Researcher: The target is an antitoxin Xre/MbcA/ParS-like toxin-binding domain-containing protein from Burkholderiales.

Target sequence: MLPERHLSQLTDPSAPHSPSAKARTVFTRRANAVVPLHWLSTAAAFSGTGGLVSGDDLADLIRHRCEVAGWLPDSEPVSLVARWIVTRAVVSLDSPWGPMFPLFQFDLPTASVIDAMTPLLNELRPVFDDVELALWFVTPNDWLGGARPVSAMHHSLPAVLQAARADRFVAGGQ

Starting nanobody, numbered sequentially: QVQLQESGGGLVQAGGSLRLSCAASGNTEFFFLMGWYRQAPGKEREFVAAITSRGKPNYADSVKGRFTISRDNAKNTVYLQMNSLKPEDTAVYYCASFSSGYWGQGTQVTVSS

Computed backbone of the complex, before any changes:
């Protein structure tokens, strides 16, 4: 049984002076009007795992899930998203709408990043840029017998970590 | 299979209005950020407007105050109301899911001076 908190007790995250307004500056930036040439094909790589979301959309998804559950997250969702960016807990792709996040990284019902992300990002960031890093999770991997890391990490994190270490070694990062 | 079908393009005089529609069909569960981009001949693709599943709009500076994006989730349809049209708005307008990487065939908008 979840603790009962009424959602009417939440502070207004849209208020100009709120912590949410300050936190939103972490993932809000002036958009370039030019649509990147490859954006739609890159985004399509994630369509099977929930696609890409902006920081605002992600915060709204988390807030919605908390409202449905009838409880409050420990931190305001916009502040959670900002913290994940600052602590480098997640990967994101630069876009005209600000950073866009592969949705597979998140456990929305618990307002959290999947535990597997930290060790996998630590292994791969020395050798991959953000686009390569995000795509690594959704690309069939020979070390995993052709499985995608995003699929395998729910059942065999040690195997996915070995695949990440192998790919780090191949890419020349020691 | 996912399809995006645009409609509502055409020829209009400067200062006029058009309303574009984009009907989405198929599995659209993760269409969080839908909207429009445009491309005129010899120019780069230009973002026009996007709207989240919860109705938050985002506009390019060039269209703010003139264009309004809206969404009807029950019909899986996104609309672009284009007012005070200018000749420089002439382009093919494409509906897209920017969150999932799908796009339509485009609809021509021509604004005569």
């Amino acid at each position: 049984m979840l603790p009962e908190r009424h959602l009417s007790q939440l502070t207004d995250p849209s208020a100009p002076h709120s912590p949410s307004a300050k936190a939103r500056t972490v993932f809000t930036r002036r958009a370039n009007a030019v649509v990147p040439l490859h954006w739609l094909s890159t985004a399509a790589a994630f369509s099977g795992t929930g696609g890409l979301v902006s920081g605002d959309d992600l915060a709204d998804l988390i807030r919605h899930r908390c409202e449905v559950a009838g409880w409050l997250p420990d931190s305001e969702p916009v502040s959670l998203v900002a913290r994940w960016i600052v602590t480098r807990a997640v990967v994101s792709l630069d876009s005209p709408w600000g950073p866009m996040f592969p949705l597979f990284q998140f456990d929305l019902p618990t307002a959290s990043v999947i535990d597997a992300m930290t060790p996998l990002l630590n292994e791969l960031r020395p050798v991959f840029d953000d686009v390569e890093l995000a795509l690594w999770f959704v690309t069939p991997n020979d070390w995993l017998g052709g499985a995608r890391p995003v699929s395998a990490m729910h059942h065999s994190l040690p195997a996915v970590l070995q695949a990440a270490r192998a790919d780090r070694f191949v890419a020349g990062g020691q | 299979q996912v399809q995006l079908q645009e409609s509502g393009g055409g020829l209009v005089q400067a200062g006029g209005s058009l309303r574009l529609s984009c009907a989405a069909s198929g599995n659209t569960e993760f269409f969080f950020l839908m909207g429009w981009y445009r491309q005129a001949p010899g120019k780069e693709r230009e973002f026009v407007a996007a709207i989240t599943s919860r109705g938050k709009p985002n506009y390019a500076d060039s269209v703010k105050g003139r264009f309004t994006i809206s969404r009807d989730n029950a019909k899986n349809t996104v609309y672009l109301q284009m007012n005070s049209l200018k000749p420089e708005d002439t382009a093919v307008y494409y509906c897209a899911s920017f969150s999932s990487g799908y796009w339509g065939q485009g609809t021509q908008v021509t604004v005569s001076s």

All structures and effects here come from computed predictions, not measurements.

Is binder swap R54L in CDR2, together with S100A, G101Y and Y102H in CDR3, beneficial, detrimental or neutral?

Modeller: Highly detrimental, by prediction. Binder R54 originally rests against target D60, while the three CDR3 residues graze the target helix spanning L40 to S47. The variant cannot be placed reliably, and no single swap can be blamed. The starting design stays.

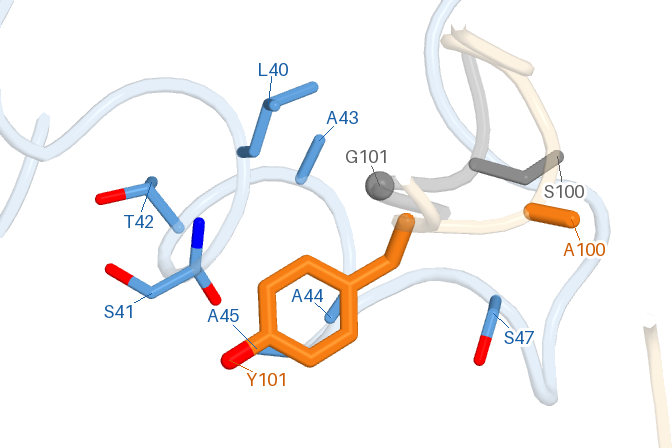
G101Y and S100A, overlaid on the earlier pose near target L40, A43, A44 and S47, with old side chains gray, new ones orange and target residues blue. Only one of the repeated predictions is pictured each time, with dashes for its possible hydrogen bonds; the description keeps to bonds found in a majority of the models.

Researcher: Is complex formation favoured or disfavoured by F98L in CDR3?

Modeller: Strongly favoured in the prediction. Leucine keeps phenylalanine's backbone hydrogen bond to target W39 and its contacts with target L40 and W97, and now nestles against W39 too. Binder N58 and S99 gain hydrogen bonds to target W97 and L52 respectively, and binder R54 reaches target D56, although binder F47 leaves W97. The smaller, flexible side chain probably lets the whole interface settle. This becomes the best design so far.

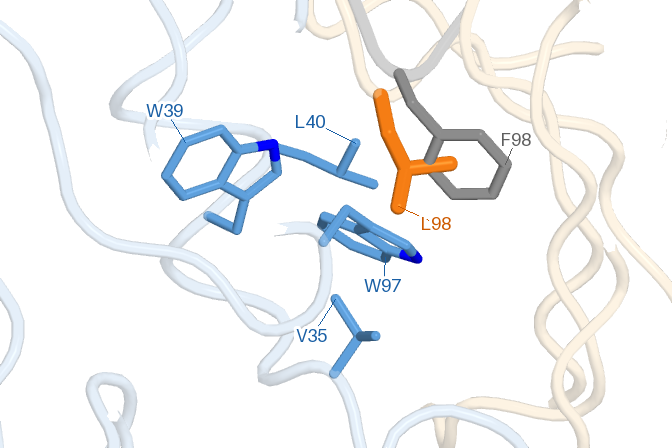
F98L among target V35, W39, L40 and W97.

Researcher: Do E29R in CDR1, S53G and Y59M in CDR2, and S99T in CDR3 together favour or disfavour binding?

Modeller: They heavily disfavour predicted binding and are dropped. Binder E29's salt bridge with target R65 disappears, as expected when a negative charge turns positive. Glycine lacks the hydroxyl that bonds binder S53 to target D57, and binder N58 loses its bond to target W97. Binder T99 keeps the bonds to target L52 and adds contact with G51, while binder M59 just brushes target A33. The lost polar contacts plausibly account for the decline.

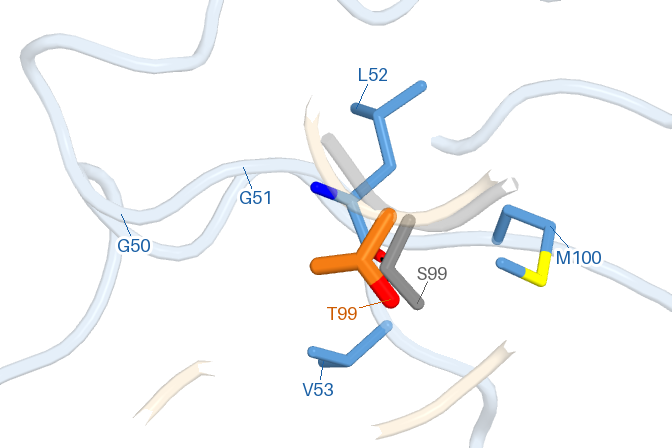
S99T beside target G51, L52 and V53.

Researcher: Does Y59L in CDR2, with A96V, L98T and G101K in CDR3, strengthen the binder's hold?

Modeller: No, predicted binding gets weaker, so these are set aside. The nanobody docks differently: its CDR3 leaves the target's W39, L40 and W97 patch. Binder V96 meets target V170, binder T98 meets target F128, D167 and V170, and binder K101 lies against target D142 and W143. Position 59 makes no steady contact either way. The new surface apparently fails to compensate for the old one.

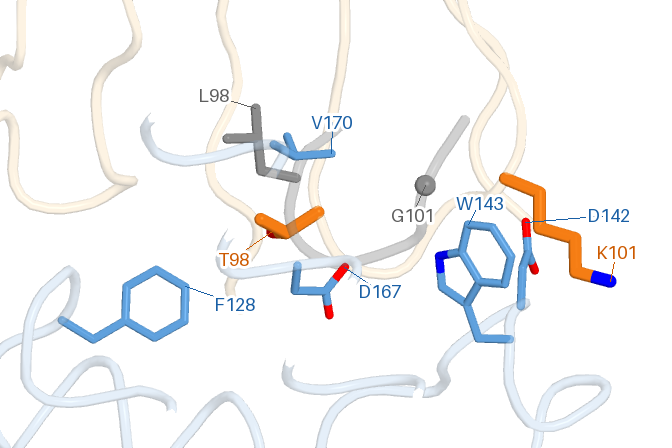
L98T and G101K near target F128, D142, W143, D167 and V170, with the old binder overlaid on the new pose.

Researcher: Which label fits G101W in CDR3: beneficial, detrimental or neutral?

Modeller: Severely detrimental in the model, and not kept. Binder G101 skims target L40, A43 and A44, and with tryptophan no dependable pose emerges. There may be no room for a side chain against that helix, or the loop may need glycine's backbone freedom.

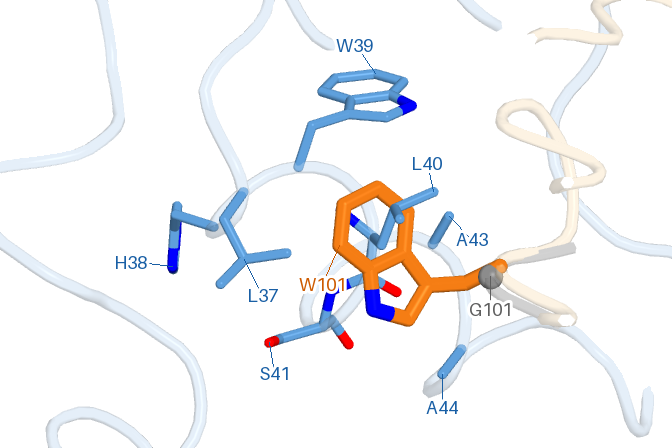
G101W overlaid on the earlier pose near target W39, L40, A43 and A44.

Researcher: Is complex formation favoured or disfavoured by S99W in CDR3?

Modeller: The prediction has it strongly disfavoured, so serine stays. Binder S99 pairs backbone to backbone with target L52, and its side chain also bonds to that backbone. Tryptophan leaves the docking uncertain, probably because its large ring prevents such a close approach.

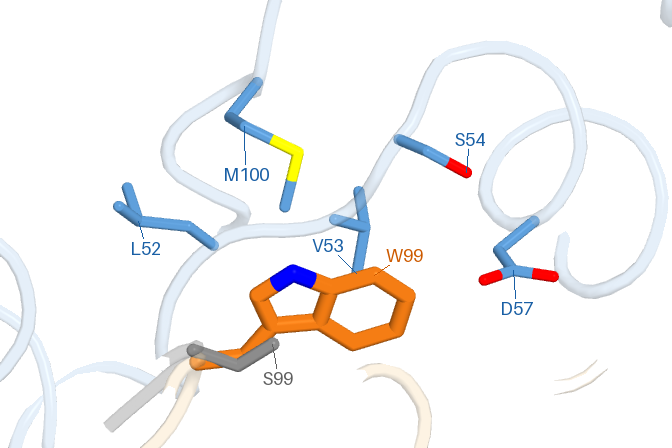
S99W near target L52, V53, D57 and M100.

Researcher: Does G101K on its own favour or disfavour binding?

Modeller: It sharply disfavours modelled binding and is discarded. Glycine's light contact with target L40, A43 and A44 gives way to an unresolved pose. Those nonpolar residues offer lysine no opposite charge, but since tryptophan fares badly too, space or loop shape seems the likelier constraint.

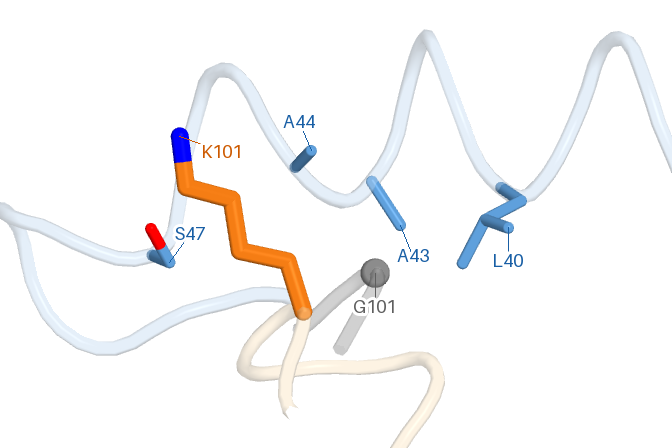
G101K near target L40, A43, A44 and S47.

Researcher: Does R54Y in CDR2 tighten the binder's grip?

Modeller: No, binding is predicted to get much weaker, and arginine stays. Binder R54 touches target D56 and forms a salt bridge with D60, despite the positive target R63 nearby. Tyrosine hydrogen-bonds to D56 but cannot replace the bridge, and binder N58's bond to target W97 also goes. This acidic stretch appears to want a positive charge.

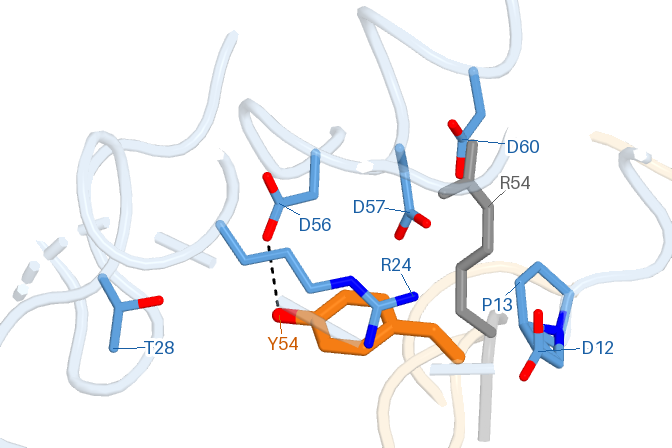
R54Y near target D56, D57 and D60.

Researcher: Would you call L98P in CDR3 beneficial, detrimental or neutral?

Modeller: Very detrimental, as computed, so it is left out. Binder L98 bonds to target W39 through its backbone and fits against target W39, L40 and W97. With proline, no trustworthy arrangement is found. Proline stiffens the backbone and has no amide hydrogen, either of which could upset this anchor.

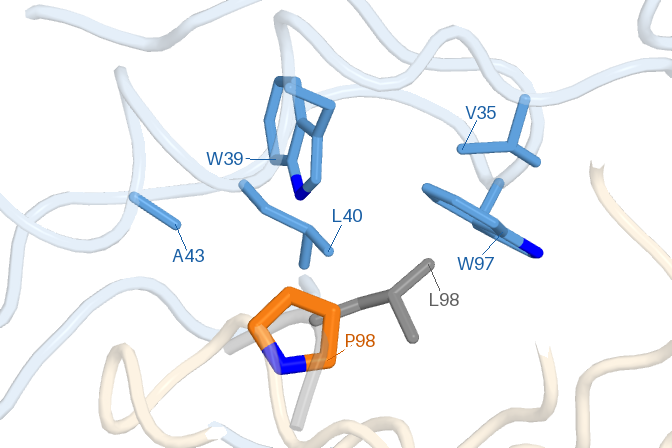
L98P overlaid on the earlier pose near target W39, L40 and W97.

Researcher: Is the complex favoured or disfavoured by L98I?

Modeller: Disfavoured in the prediction, so leucine remains. Isoleucine keeps the backbone bond and the contacts with target L40 and W97, but trades side-chain contact with target W39 for V35. Binder N58 again loses its bond to target W97. Isoleucine is equally hydrophobic but branches nearer the backbone, which suggests that shape matters here.

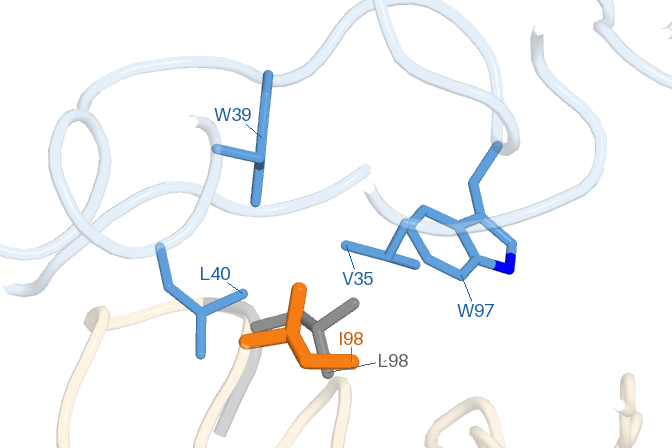
L98I among target V35, W39, L40 and W97.

Researcher: Does N58Y in CDR2 favour or disfavour binding?

Modeller: It favours predicted binding. Asparagine's hydrogen bond to target W97 is replaced by an aromatic ring lying against that tryptophan. Binder F47 regains W97 and binder L33 reaches target M100, though binder L98 loses target L40. Enclosing W97 in nonpolar side chains seems worth more than the hydrogen bond. With F98L and N58Y, this is the best design so far.

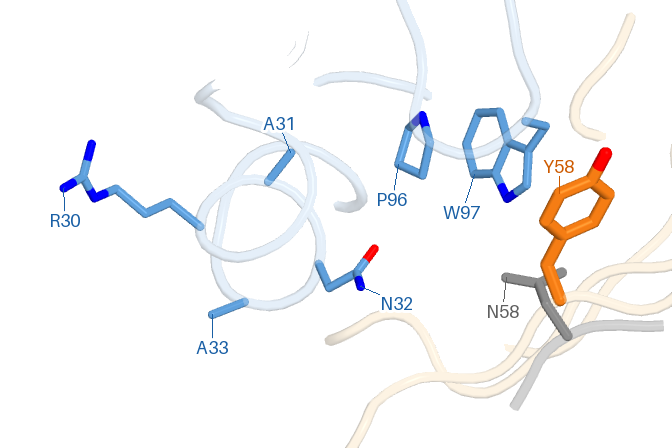
N58Y beside target P96 and W97.

Researcher: Does F30Y in CDR1, with Y58R in CDR2 and S99N and S100L in CDR3, strengthen the hold?

Modeller: No, predicted binding stays roughly where it was, and none is adopted. Binder residue 30 moves from target G50 to L61 and L103. Binder R58 gives up target W97 for P96, bonding to its backbone. Binder N99 retains only the backbone pairing with target L52, and binder L100, like serine, makes only glancing contacts. Binder Y37 gains target L37, while binder L33 and F47 lose target M100 and W97 respectively. Gains and losses may cancel.

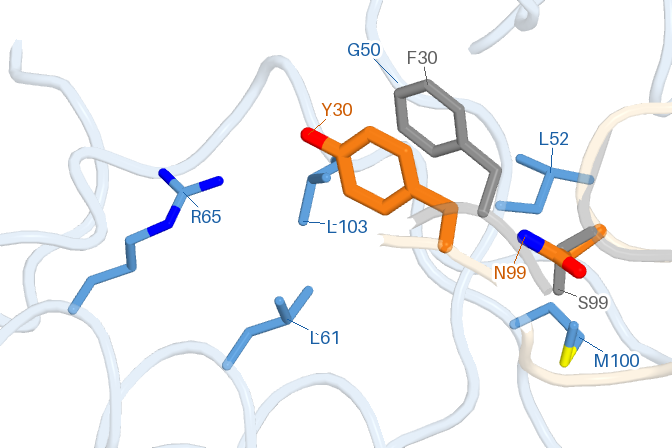
S99N and F30Y near target G50, L52, L61 and L103.

Researcher: Is F32I in CDR1 beneficial, detrimental or neutral?

Modeller: Detrimental, according to the model, so phenylalanine stays. Binder F32 spans target V53, D57 and L61, whereas the shorter isoleucine misses L61. The pose shifts, and binder R54 loses its contact and salt bridge with target D56. The cost may come from both the reduced reach and that shift.

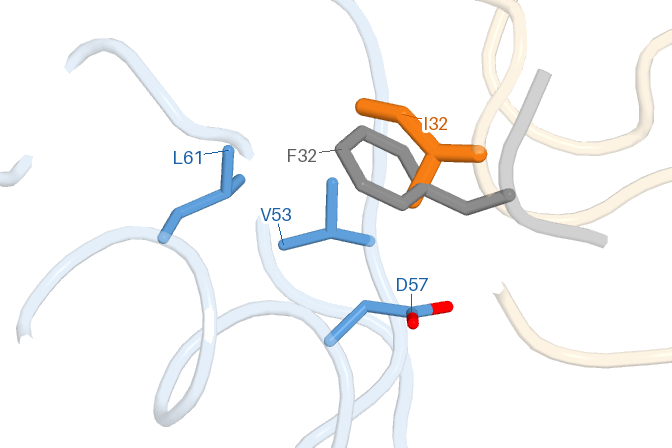
F32I against target V53, D57 and L61.

Researcher: Is complex formation favoured or disfavoured by T28Y in CDR1?

Modeller: Neither; predicted formation is essentially unaffected, and the swap is not taken up. Binder T28 has no lasting partner, and tyrosine only grazes target L61, probably burying too little surface to matter.

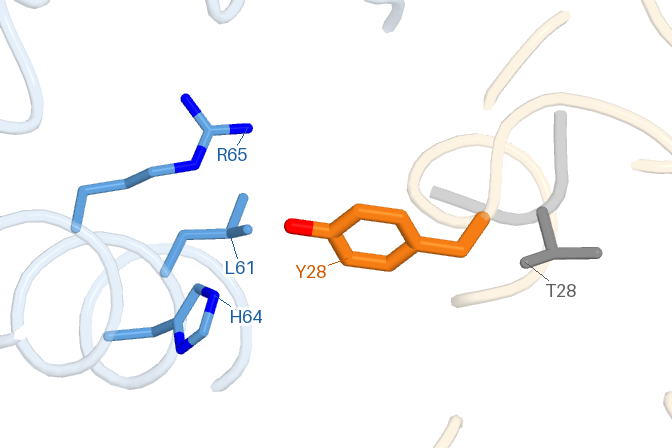
T28Y near target L61, H64 and R65.

Researcher: Do F30S, F32L and L33F in CDR1, with S99N in CDR3, favour or disfavour binding?

Modeller: They do neither in the prediction, so the best design so far is unchanged. Binder residue 30 lets go of target G50, residue 32 keeps only target D57, and residue 33 holds target W97 but loses M100. Binder N99 preserves serine's bonds to target L52. Binder E29 now touches target L61, perhaps covering for F32, but the contacts don't fully explain why these losses cost so little.

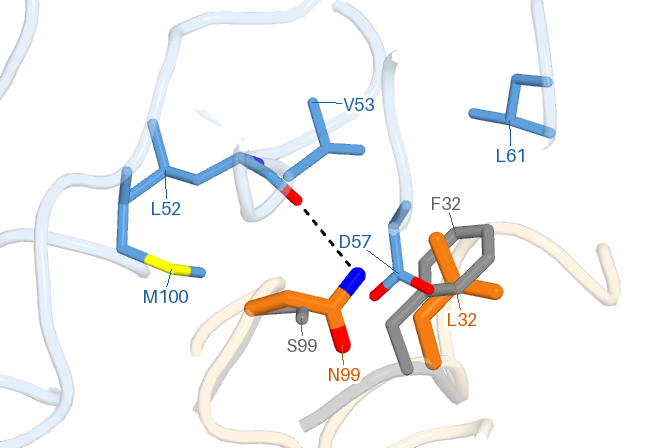
S99N and F32L near target L52, V53, D57 and L61.

Researcher: Do T28Y and L33I in CDR1, T52N in CDR2 and S100T in CDR3 strengthen the hold?

Modeller: Yes, they strengthen predicted binding, and all four are kept. Binder positions 28 and 52 have no steady partner before or after. Binder I33 keeps target W97 but loses M100, and binder T100 adds a faint touch of target G51 to those with A43, A44 and S47. The pose shifts, and binder R54 loses its salt bridge with target D56. These contacts don't explain the gain, and no single swap can be credited.

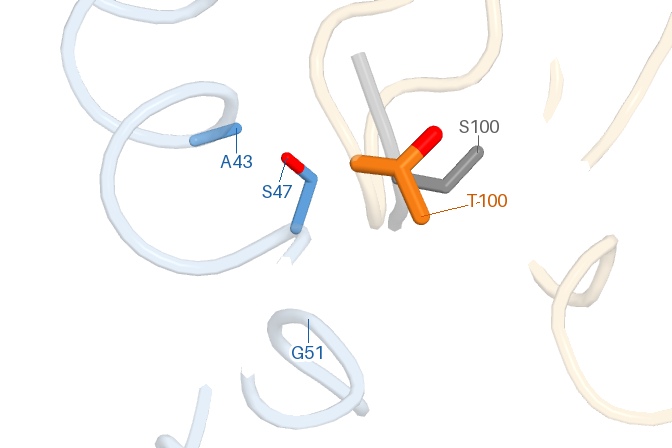
S100T near target A43, S47 and G51.

Researcher: Which design is best overall?

Modeller: The one carrying T28Y, L33I, T52N, N58Y, F98L and S100T. Its interface is confidently modelled, and its predicted binding is far better than at the start.

Final sequence: QVQLQESGGGLVQAGGSLRLSCAASGNYEFFFIMGWYRQAPGKEREFVAAINSRGKPYYADSVKGRFTISRDNAKNTVYLQMNSLKPEDTAVYYCASLSTGYWGQGTQVTVSS

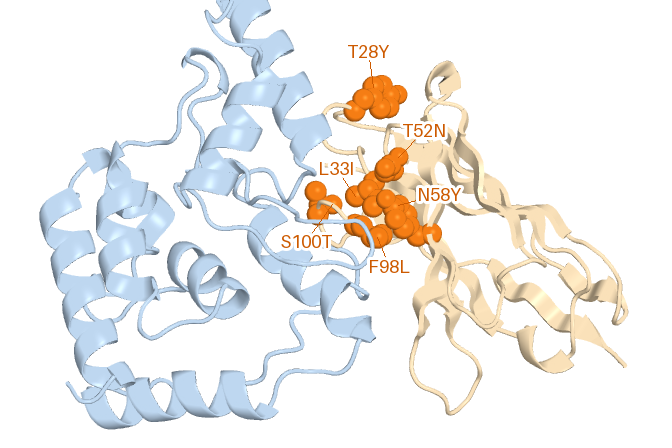
The whole final complex, with the target pale blue, the binder pale orange and side chains that differ from the start as orange spheres.

Researcher: What does this target want from a binder?

Modeller: The predictions favour nonpolar cover for target W39, L40 and W97. Leucine suits binder position 98 better than phenylalanine, isoleucine or proline, and tyrosine suits 58 better than asparagine. Binder I33, F47 and A50 help surround target W97, while binder Y37, A96 and W103 cover target L40.

They also favour glycine at binder 101, a small polar residue at 99 that can pair with target L52's backbone, and phenylalanine over isoleucine at 32, reaching target V53 and L61. Binder R54 supplies a positive charge for target D57 and D60. Binder S53's bond to target D57 and binder E29's bridge to target R65 look worth keeping, though neither is changed alone.

What the predictions advise against is bulk at binder 99 or 101, proline or early branching at 98, and removing the charge at 54.